Researcher: The target is a DUF86 domain-containing protein from a Hadesarchaea archaeon: MREYHEFSEALKRLELIHTLGPENLVKFRFVVDLGERSVEEAVRALFRMGQLALGGKEPPGDDQQLISLLRRRKILSSAQVRKMRSLLTFRKALLEAKSGEESISAREVYAAFEKLRKDLTELGRTLYGYLPFEMRER

The starting nanobody, numbered sequentially, is: QVKLEESGGGLVQAGGSLRLSCAASGRTSSINIVGWFRQTPGKERELVAAIFLRSGVKHYADSVKGRFTISRDNAKSTVYLQMNSLKPEDTAVYYCAAFVGRPPAEYWGPGTQVTVSS

Folding the sequences together gives this model.
């Protein structure tokens, strides 16, 4: 449950940023920093959940192998594999969104956070369903 | 239309504790986020901790995690920063700030000095 709790808490922060909207990203610089740290925490917890979903019979050597094993075990769809791989490079996506004029950059940063939040939510829900029974919340 | 005032700063030895208070007055019901920031001469203000008032969700800078705690009273008009295990590098002017989400607005207190001696 610790891995899911850490994931859920990070997602709560991303949901709060979602409700603040793009205008607050322009006005409140620290909100972007909070969002980036929350994505990092959620991604780390998600990958630990993925390891737990495999059960330990074929421990992955790295994150790419973890994702490939989740596909082989039919835990993730092909579309979900692409989403989970994109999470490994989330910092690049946020840096690209920050380039350009301030007003355009704010909307692109918000859109990047929204995509990350939606992908994390979907993948978290999928992996939670494959966790060992004794680890799941009832 | 929000006014903030910090208190609780002062001189303390390394390893000691201080508790900062941020008293808010005016249209405080519109405040979404209260943050503590700090600034040393010649540097930009940096976020130390923030609290989302409606949810109670908190955030801390890496440099203060485990040592500082942000909280609020039940009346929701005062936000605190409990600072434990203080280090000389925590020496700064500490500001509280209130952030209103719609329309976006920020309000700052005048700041309070915290000095941590070795």
């Amino acid at each position: 449950m610790r891995e899911y709790h850490e994931f859920s808490e990070a997602l709560k922060r991303l949901e709060l940023i979602h409700t603040l909207g793009p205008e607050n990203l322009v006005k409140f610089r620290f909100v972007v920093d909070l969002g980036e740290r929350s994505v990092e925490e959620a991604v780390r917890a998600l990958f630990r959940m993925g390891q737990l979903a495999l059960g330990g019979k074929e421990p992955p050597g790295d994150d790419q192998q973890l994702i490939s094993l989740l596909r082989r075990r039919k835990i993730l769809s092909s579309a979900q594999v692409r989403k989970m791989r994109s999470l490994l490079t989330f910092r690049k996506a946020l840096l690209e969104a920050k380039s350009g004029e301030e007003s355009i950059s704010a909307r692109e940063v918000y859109a990047a956070f929204e995509k990350l939040r939606k992908d994390l939510t979907e993948l978290g829900r999928t992996l939670y369903g494959y966790l060992p029974f004794e680890m799941r919340e009832r | 239309q929000v006014k903030l005032e910090e208190s609780g700063g002062g001189l303390v030895q390394a390893g000691g504790s201080l508790r900062l208070s941020c008293a808010a007055s005016g249209r405080t019901s519109s405040i979404n986020i209260v943050g503590w920031f700090r600034q040393t001469p010649g540097k930009e203000r940096e976020l130390v901790a923030a609290i989302f008032l409606r949810s109670g969700v908190k955030h801390y800078a890496d440099s203060v995690k485990g040592r500082f705690t942000i909280s609020r009273d039940n009346a929701k008009s005062t936000v605190y920063l409990q600072m434990n295990s203080l280090k000389p590098e925590d020496t700064a002017v500490y500001y509280c700030a209130a952030f209103v989400g719609r329309p976006p607005a920020e309000y700052w207190g005048p700041g309070t000095q915290v000095t941590v001696s070795s």

Modeller: Every structure and outcome here is a computed prediction, with no measured affinity behind it.

Researcher: In what direction, if any, would I33S with E106D move binding?

Modeller: Sharply downward, by prediction. In the parent, our best design so far, I33 in CDR1 rests against the target's F30 and E106 in CDR3 against its F28. The candidate has no reliable placement. Both replacements remove carbon beside an aromatic ring, so either could be responsible.

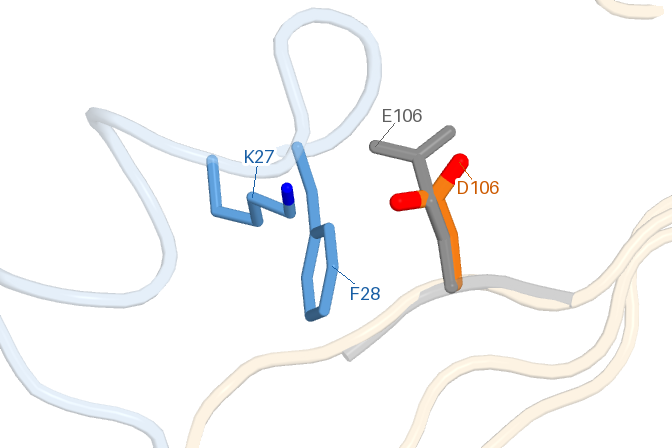
E106D overlaid on the parent's pose near target K27 and F28, with the old side chain gray, the new one orange and target residues blue. Only one of the repeated predictions is pictured each time, with dashes for its possible hydrogen bonds; only those that persist from model to model count as bonds in the text.

Researcher: What's the likely effect of F52M alone?

Modeller: Likely a loss in binding. F52 in CDR2 lies against the target's L16 and L34, and with methionine the binding arrangement becomes uncertain. Methionine is also hydrophobic, so I infer that these leucines suit a broad, rigid ring better than a flexible chain.

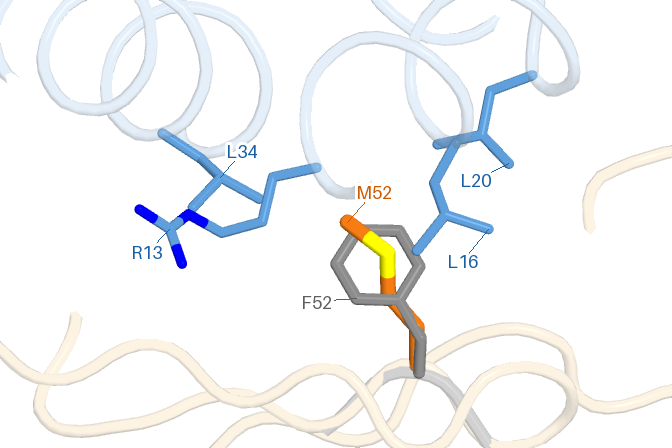
F52M overlaid on the parent's pose, with target R13, L16, L20 and L34.

Researcher: Hypothetically, would F52Y with A105F make binding worse or better?

Modeller: Much worse in the prediction, with no dependable pose. Tyrosine keeps the ring but brings a hydroxyl toward the target's leucines. A105 in CDR3 only grazes target K27 and F28, and phenylalanine adds considerable bulk there. Their effects can't be separated.

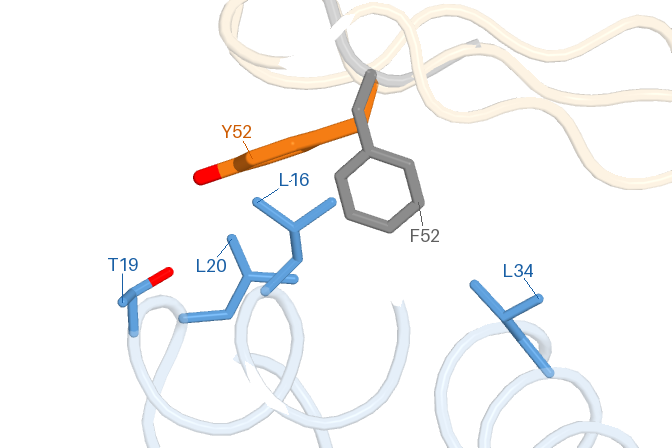
F52Y overlaid on the parent's pose, with target L16, T19, L20 and L34.

Researcher: Is the candidate with N32D, F52S and P104F predicted to improve on the parent?

Modeller: No, it is a large step backward, with no trustworthy pose. N32 in CDR1 gains a charge where it meets target L20, position 52 loses its ring, and CDR3 loses the proline lying against target K27 and F28. Any of these could contribute.

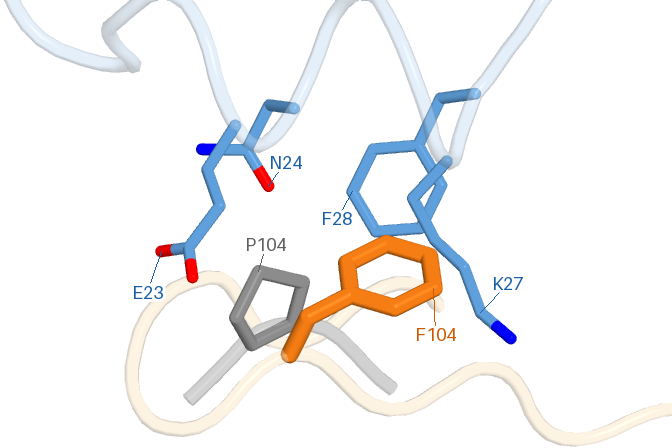
P104F overlaid on the parent's pose, with target E23, N24, K27 and F28.

Researcher: How do F99M and A105V affect recognition of the target?

Modeller: Predicted recognition improves. In CDR3, M99 keeps phenylalanine's contacts with target F28 and F30 and adds V31, while V105 just brushes F28. In the binder's framework, F37 and L47 now reach target D33, and R45 forms a backbone hydrogen bond with target R29. A flexible chain at 99 may let the surfaces settle together, though this pair alone can't establish that. This becomes the parent.

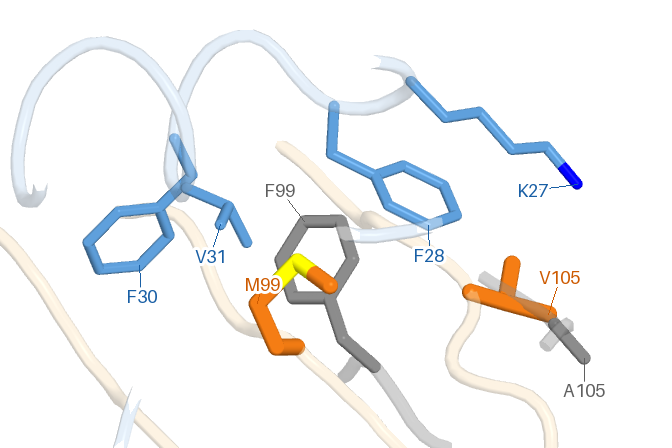
F99M and A105V, with target K27, F28, F30 and V31.

Researcher: Which way would F52I move binding from there?

Modeller: Far downward, in the prediction. In this parent, F52 spans the target's R13, L16 and L34, whereas the isoleucine candidate has no convincing pose. As with methionine, hydrophobicity seems insufficient without the ring's flat shape.

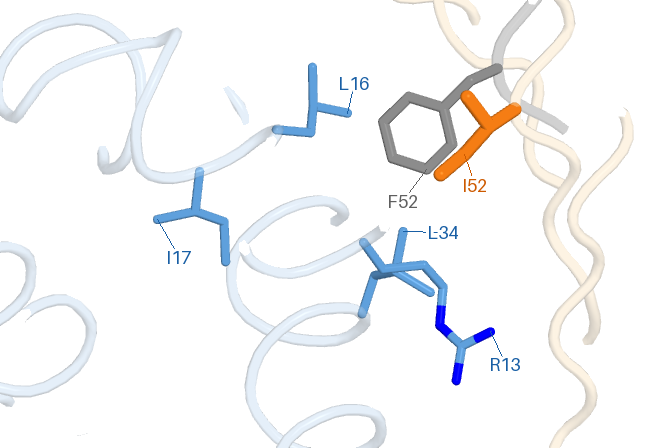
F52I, with target R13, L16, I17 and L34.

Researcher: What's the likely effect of G35L with P104E?

Modeller: Likely a large loss, with the complex left uncertain. G35 in CDR1 sits at the edge of target F30, where leucine may lack room. P104 lies against target N24 and F28, and glutamate would add charge and loosen the loop. Neither is tested alone.

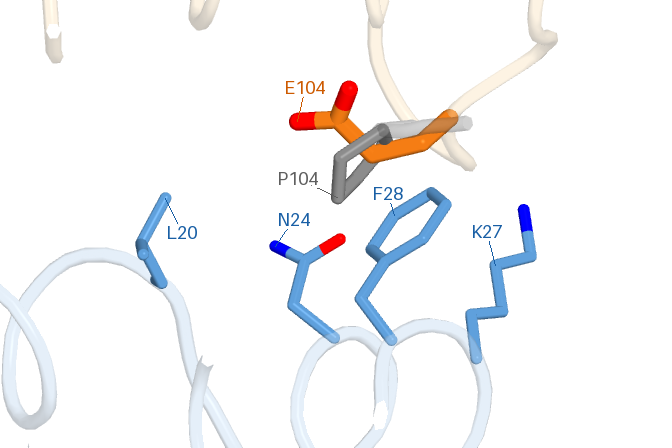
P104E, with target L20, N24, K27 and F28.

Researcher: Would A50V, M99Y and P104Y together make it worse or better?

Modeller: Much worse, the prediction says, and no pose is credible. A50 in CDR2 touches target F30, M99 meets F28, F30 and V31, and P104 meets N24 and F28. All three grow, so crowding is a plausible cause.

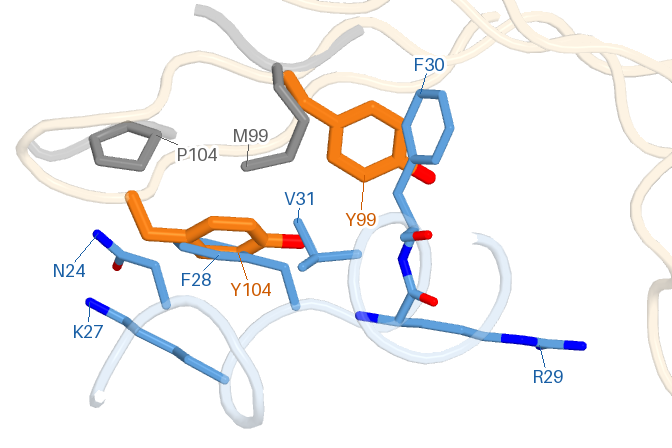
P104Y and M99Y overlaid on the parent's pose, with target N24, K27, F28, R29, F30 and V31.

Researcher: Is V105A predicted to improve on the parent?

Modeller: Yes, an improvement, and it becomes the parent. Either side chain only skims target F28, so the benefit looks indirect. The binder's M99 trades target F30 for N24, while its E106 now lies against F30 and hydrogen-bonds to the backbone of target R29. Alanine may let CDR3 settle differently. Since this restores the original residue, F99M alone accounts for the gain over the start.

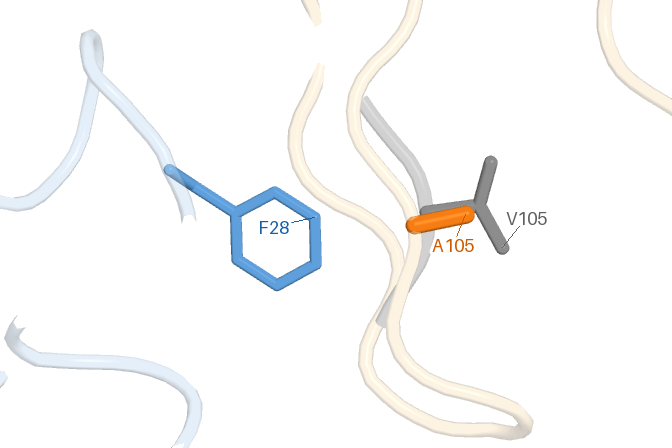
V105A beside target F28.

Researcher: What do G35N, A98P and P104E do to recognition?

Modeller: Predicted recognition suffers badly, with no reliable docking. G35 and CDR3's A98 both lightly touch target F30, and P104 rests on N24 and F28. Removing a glycine, introducing one proline and removing another could distort the backbone, but no single replacement can be blamed.

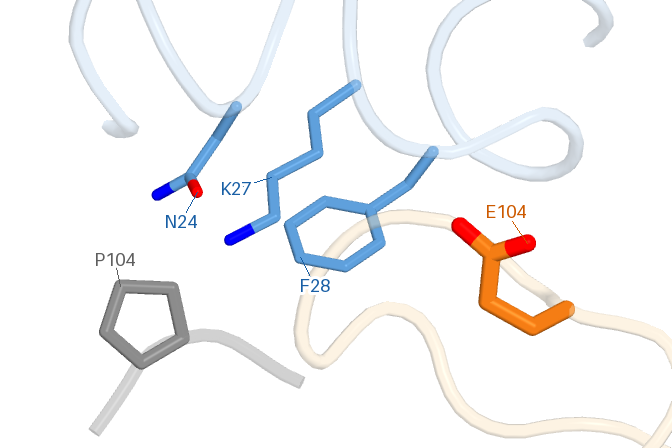
P104E overlaid on the parent's pose, with target N24, K27 and F28.

Researcher: In what direction would A50L with V57T move binding?

Modeller: Steeply downward, by prediction, leaving the pose unresolved. A50 already meets target F30 and L34, so leucine may overfill that space. V57 in CDR2 leans on target R13 and L16, and threonine swaps one of its methyls for a hydroxyl, a poorer partner for leucine. Either could matter.

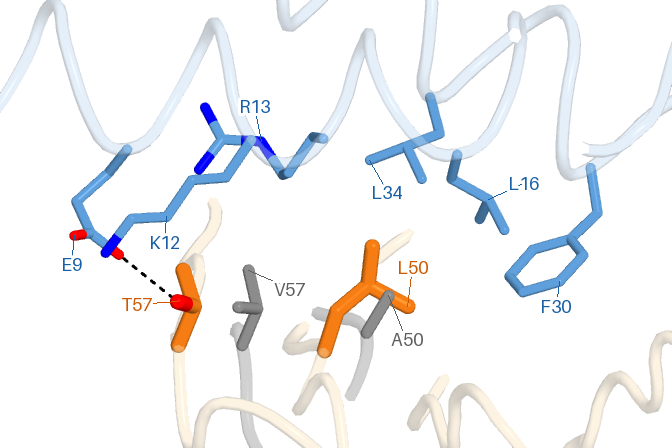
V57T and A50L, with target E9, K12, R13, L16, F30 and L34.

Researcher: What's the likely effect of K58T, M99N and P104A?

Modeller: Likely a gain, making this the parent. M99 touches target N24, F28 and V31, whereas N99 hydrogen-bonds to N24 and contacts F30 and V31. Its amide suits that meeting of polar and hydrophobic surfaces. A104 gives up proline's contact with target F28, keeps N24 and adds E23. In CDR2, T58 retains lysine's backbone hydrogen bond to target R13, and the binder's N32 regains target L20. The new hydrogen bond is an appealing explanation, but the credit belongs to the group.

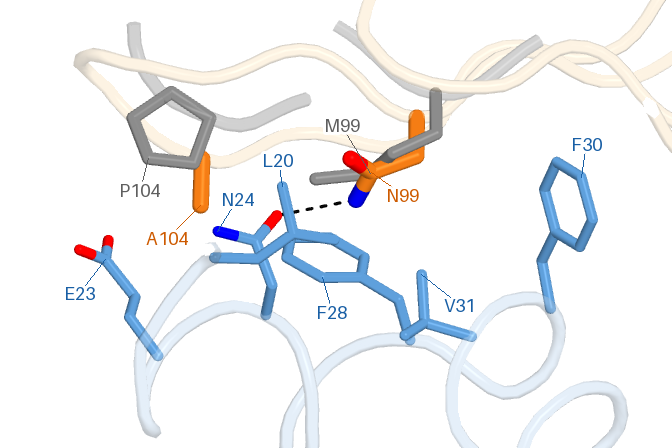
M99N and P104A, with target L20, E23, N24, F28, F30 and V31.

Researcher: Would G35R with V100I make binding worse or better?

Modeller: Far worse in the prediction, with no settled pose. G35 borders target F30, and V100 in CDR3 only brushes target N24. A long, charged arginine looks more disruptive than one extra carbon at 100, but that is an inference.

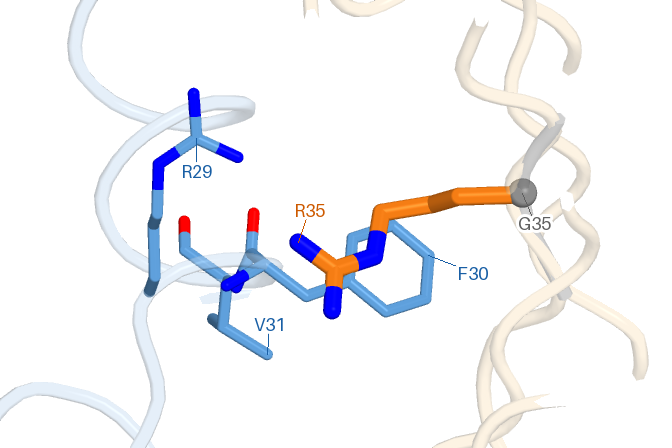
G35R overlaid on the parent's pose, with target R29, F30 and V31.

Researcher: Is N32Y with A105Y a predicted improvement?

Modeller: No, a large step backward. Y32 keeps the contact with target L20 and adds a hydrogen bond to T19, while Y105, like alanine, hardly reaches F28. The binder's L47 and V57 pick up target F30 and R13 respectively, and its G101 gains a backbone hydrogen bond to N24. These added contacts don't explain the loss.

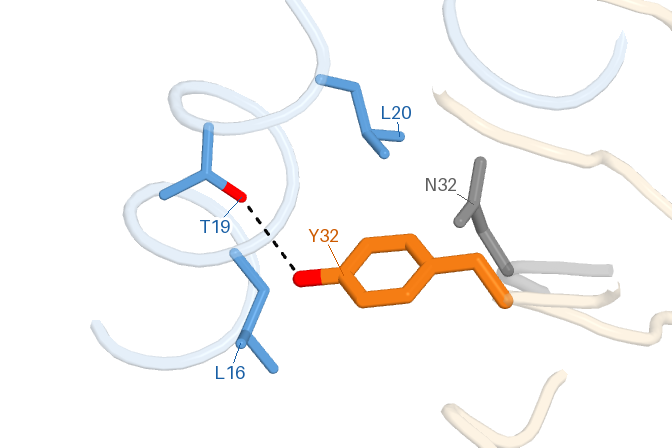
N32Y, with target L16, T19 and L20.

Researcher: How do V34F and V57D affect recognition?

Modeller: Predicted recognition suffers greatly. Position 34 in CDR1 makes only glancing contact with target F30 either way, although the binder's L47 gains contact with that ring. D57 keeps valine's contact with target L16 and forms a salt bridge with K12, but also approaches the negatively charged E9. Repulsion might outweigh the bridge, or F34 might strain the nanobody's core.

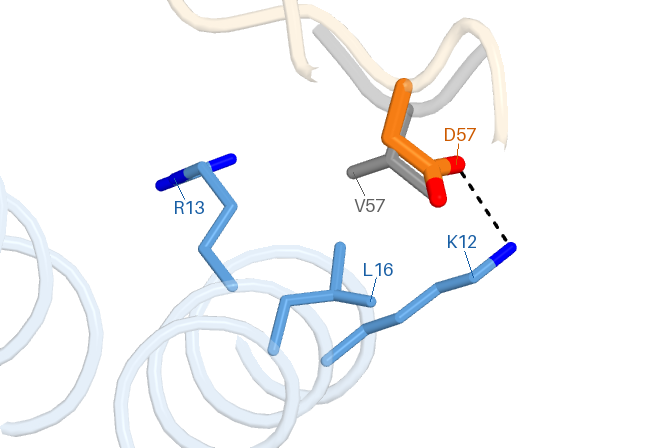
V57D, with target K12, R13 and L16.

Researcher: Which way would A104Y with E106F move binding?

Modeller: Strongly downward, by prediction, with no dependable pose. A104 fits against target E23 and N24, where tyrosine may be too big. E106 lies along target F28 and F30 and hydrogen-bonds to F30's backbone, which a phenylalanine side chain cannot do. Both explanations remain open.

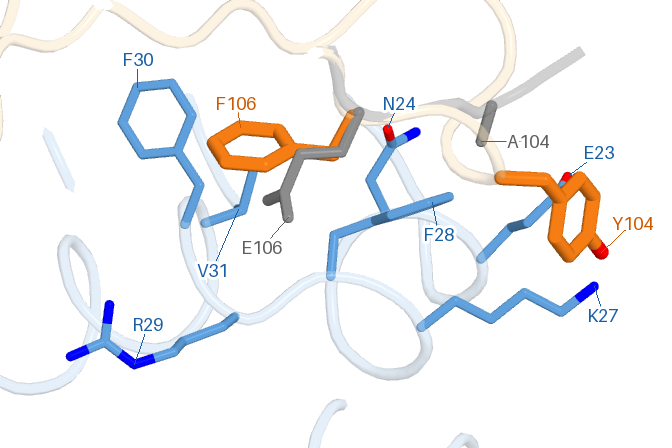
A104Y and E106F overlaid on the parent's pose, with target E23, N24, K27, F28, R29, F30 and V31.

Researcher: Which design comes out best overall?

Modeller: The one carrying K58T, F99N and P104A relative to the start. It is predicted to bind far better, with a confidently modelled interface. Its sequence is: QVKLEESGGGLVQAGGSLRLSCAASGRTSSINIVGWFRQTPGKERELVAAIFLRSGVTHYADSVKGRFTISRDNAKSTVYLQMNSLKPEDTAVYYCAANVGRPAAEYWGPGTQVTVSS

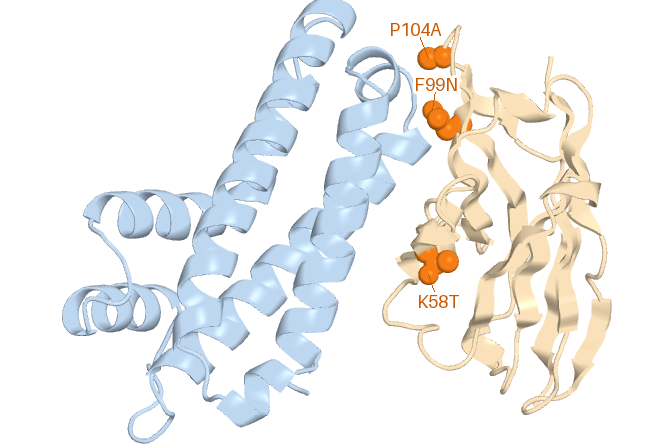
The final complex, with the target pale blue, the binder pale orange and side chains differing from the start as orange spheres.

Researcher: What does this target want from a binder?

Modeller: The predictions favor hydrophobic cover for its helical L16, I17, L20, F30 and L34. The binder supplies this through F52, I33, V57, A50 and A97, helped by framework F37 and L47. F52 has the clearest support, since both methionine and isoleucine do worse as single replacements.

In CDR3, they favor asparagine at 99 to bond with target N24, alanines at 104 and 105, and glutamate at 106 to reach F30's backbone, though N99 and A104 succeed only as part of a group. Elsewhere, the binder's T58 holds target R13 through a backbone hydrogen bond. Its D62 and K65 form salt bridges with target R44 and E41 respectively, but each also sits near a like charge, and neither is varied.

The predictions argue for keeping the ring at 52 and avoiding bulk at 105. More tentatively, because those replacements come in combinations, they discourage larger residues at 35, 50 and 104, and polar ones at 33 and 57.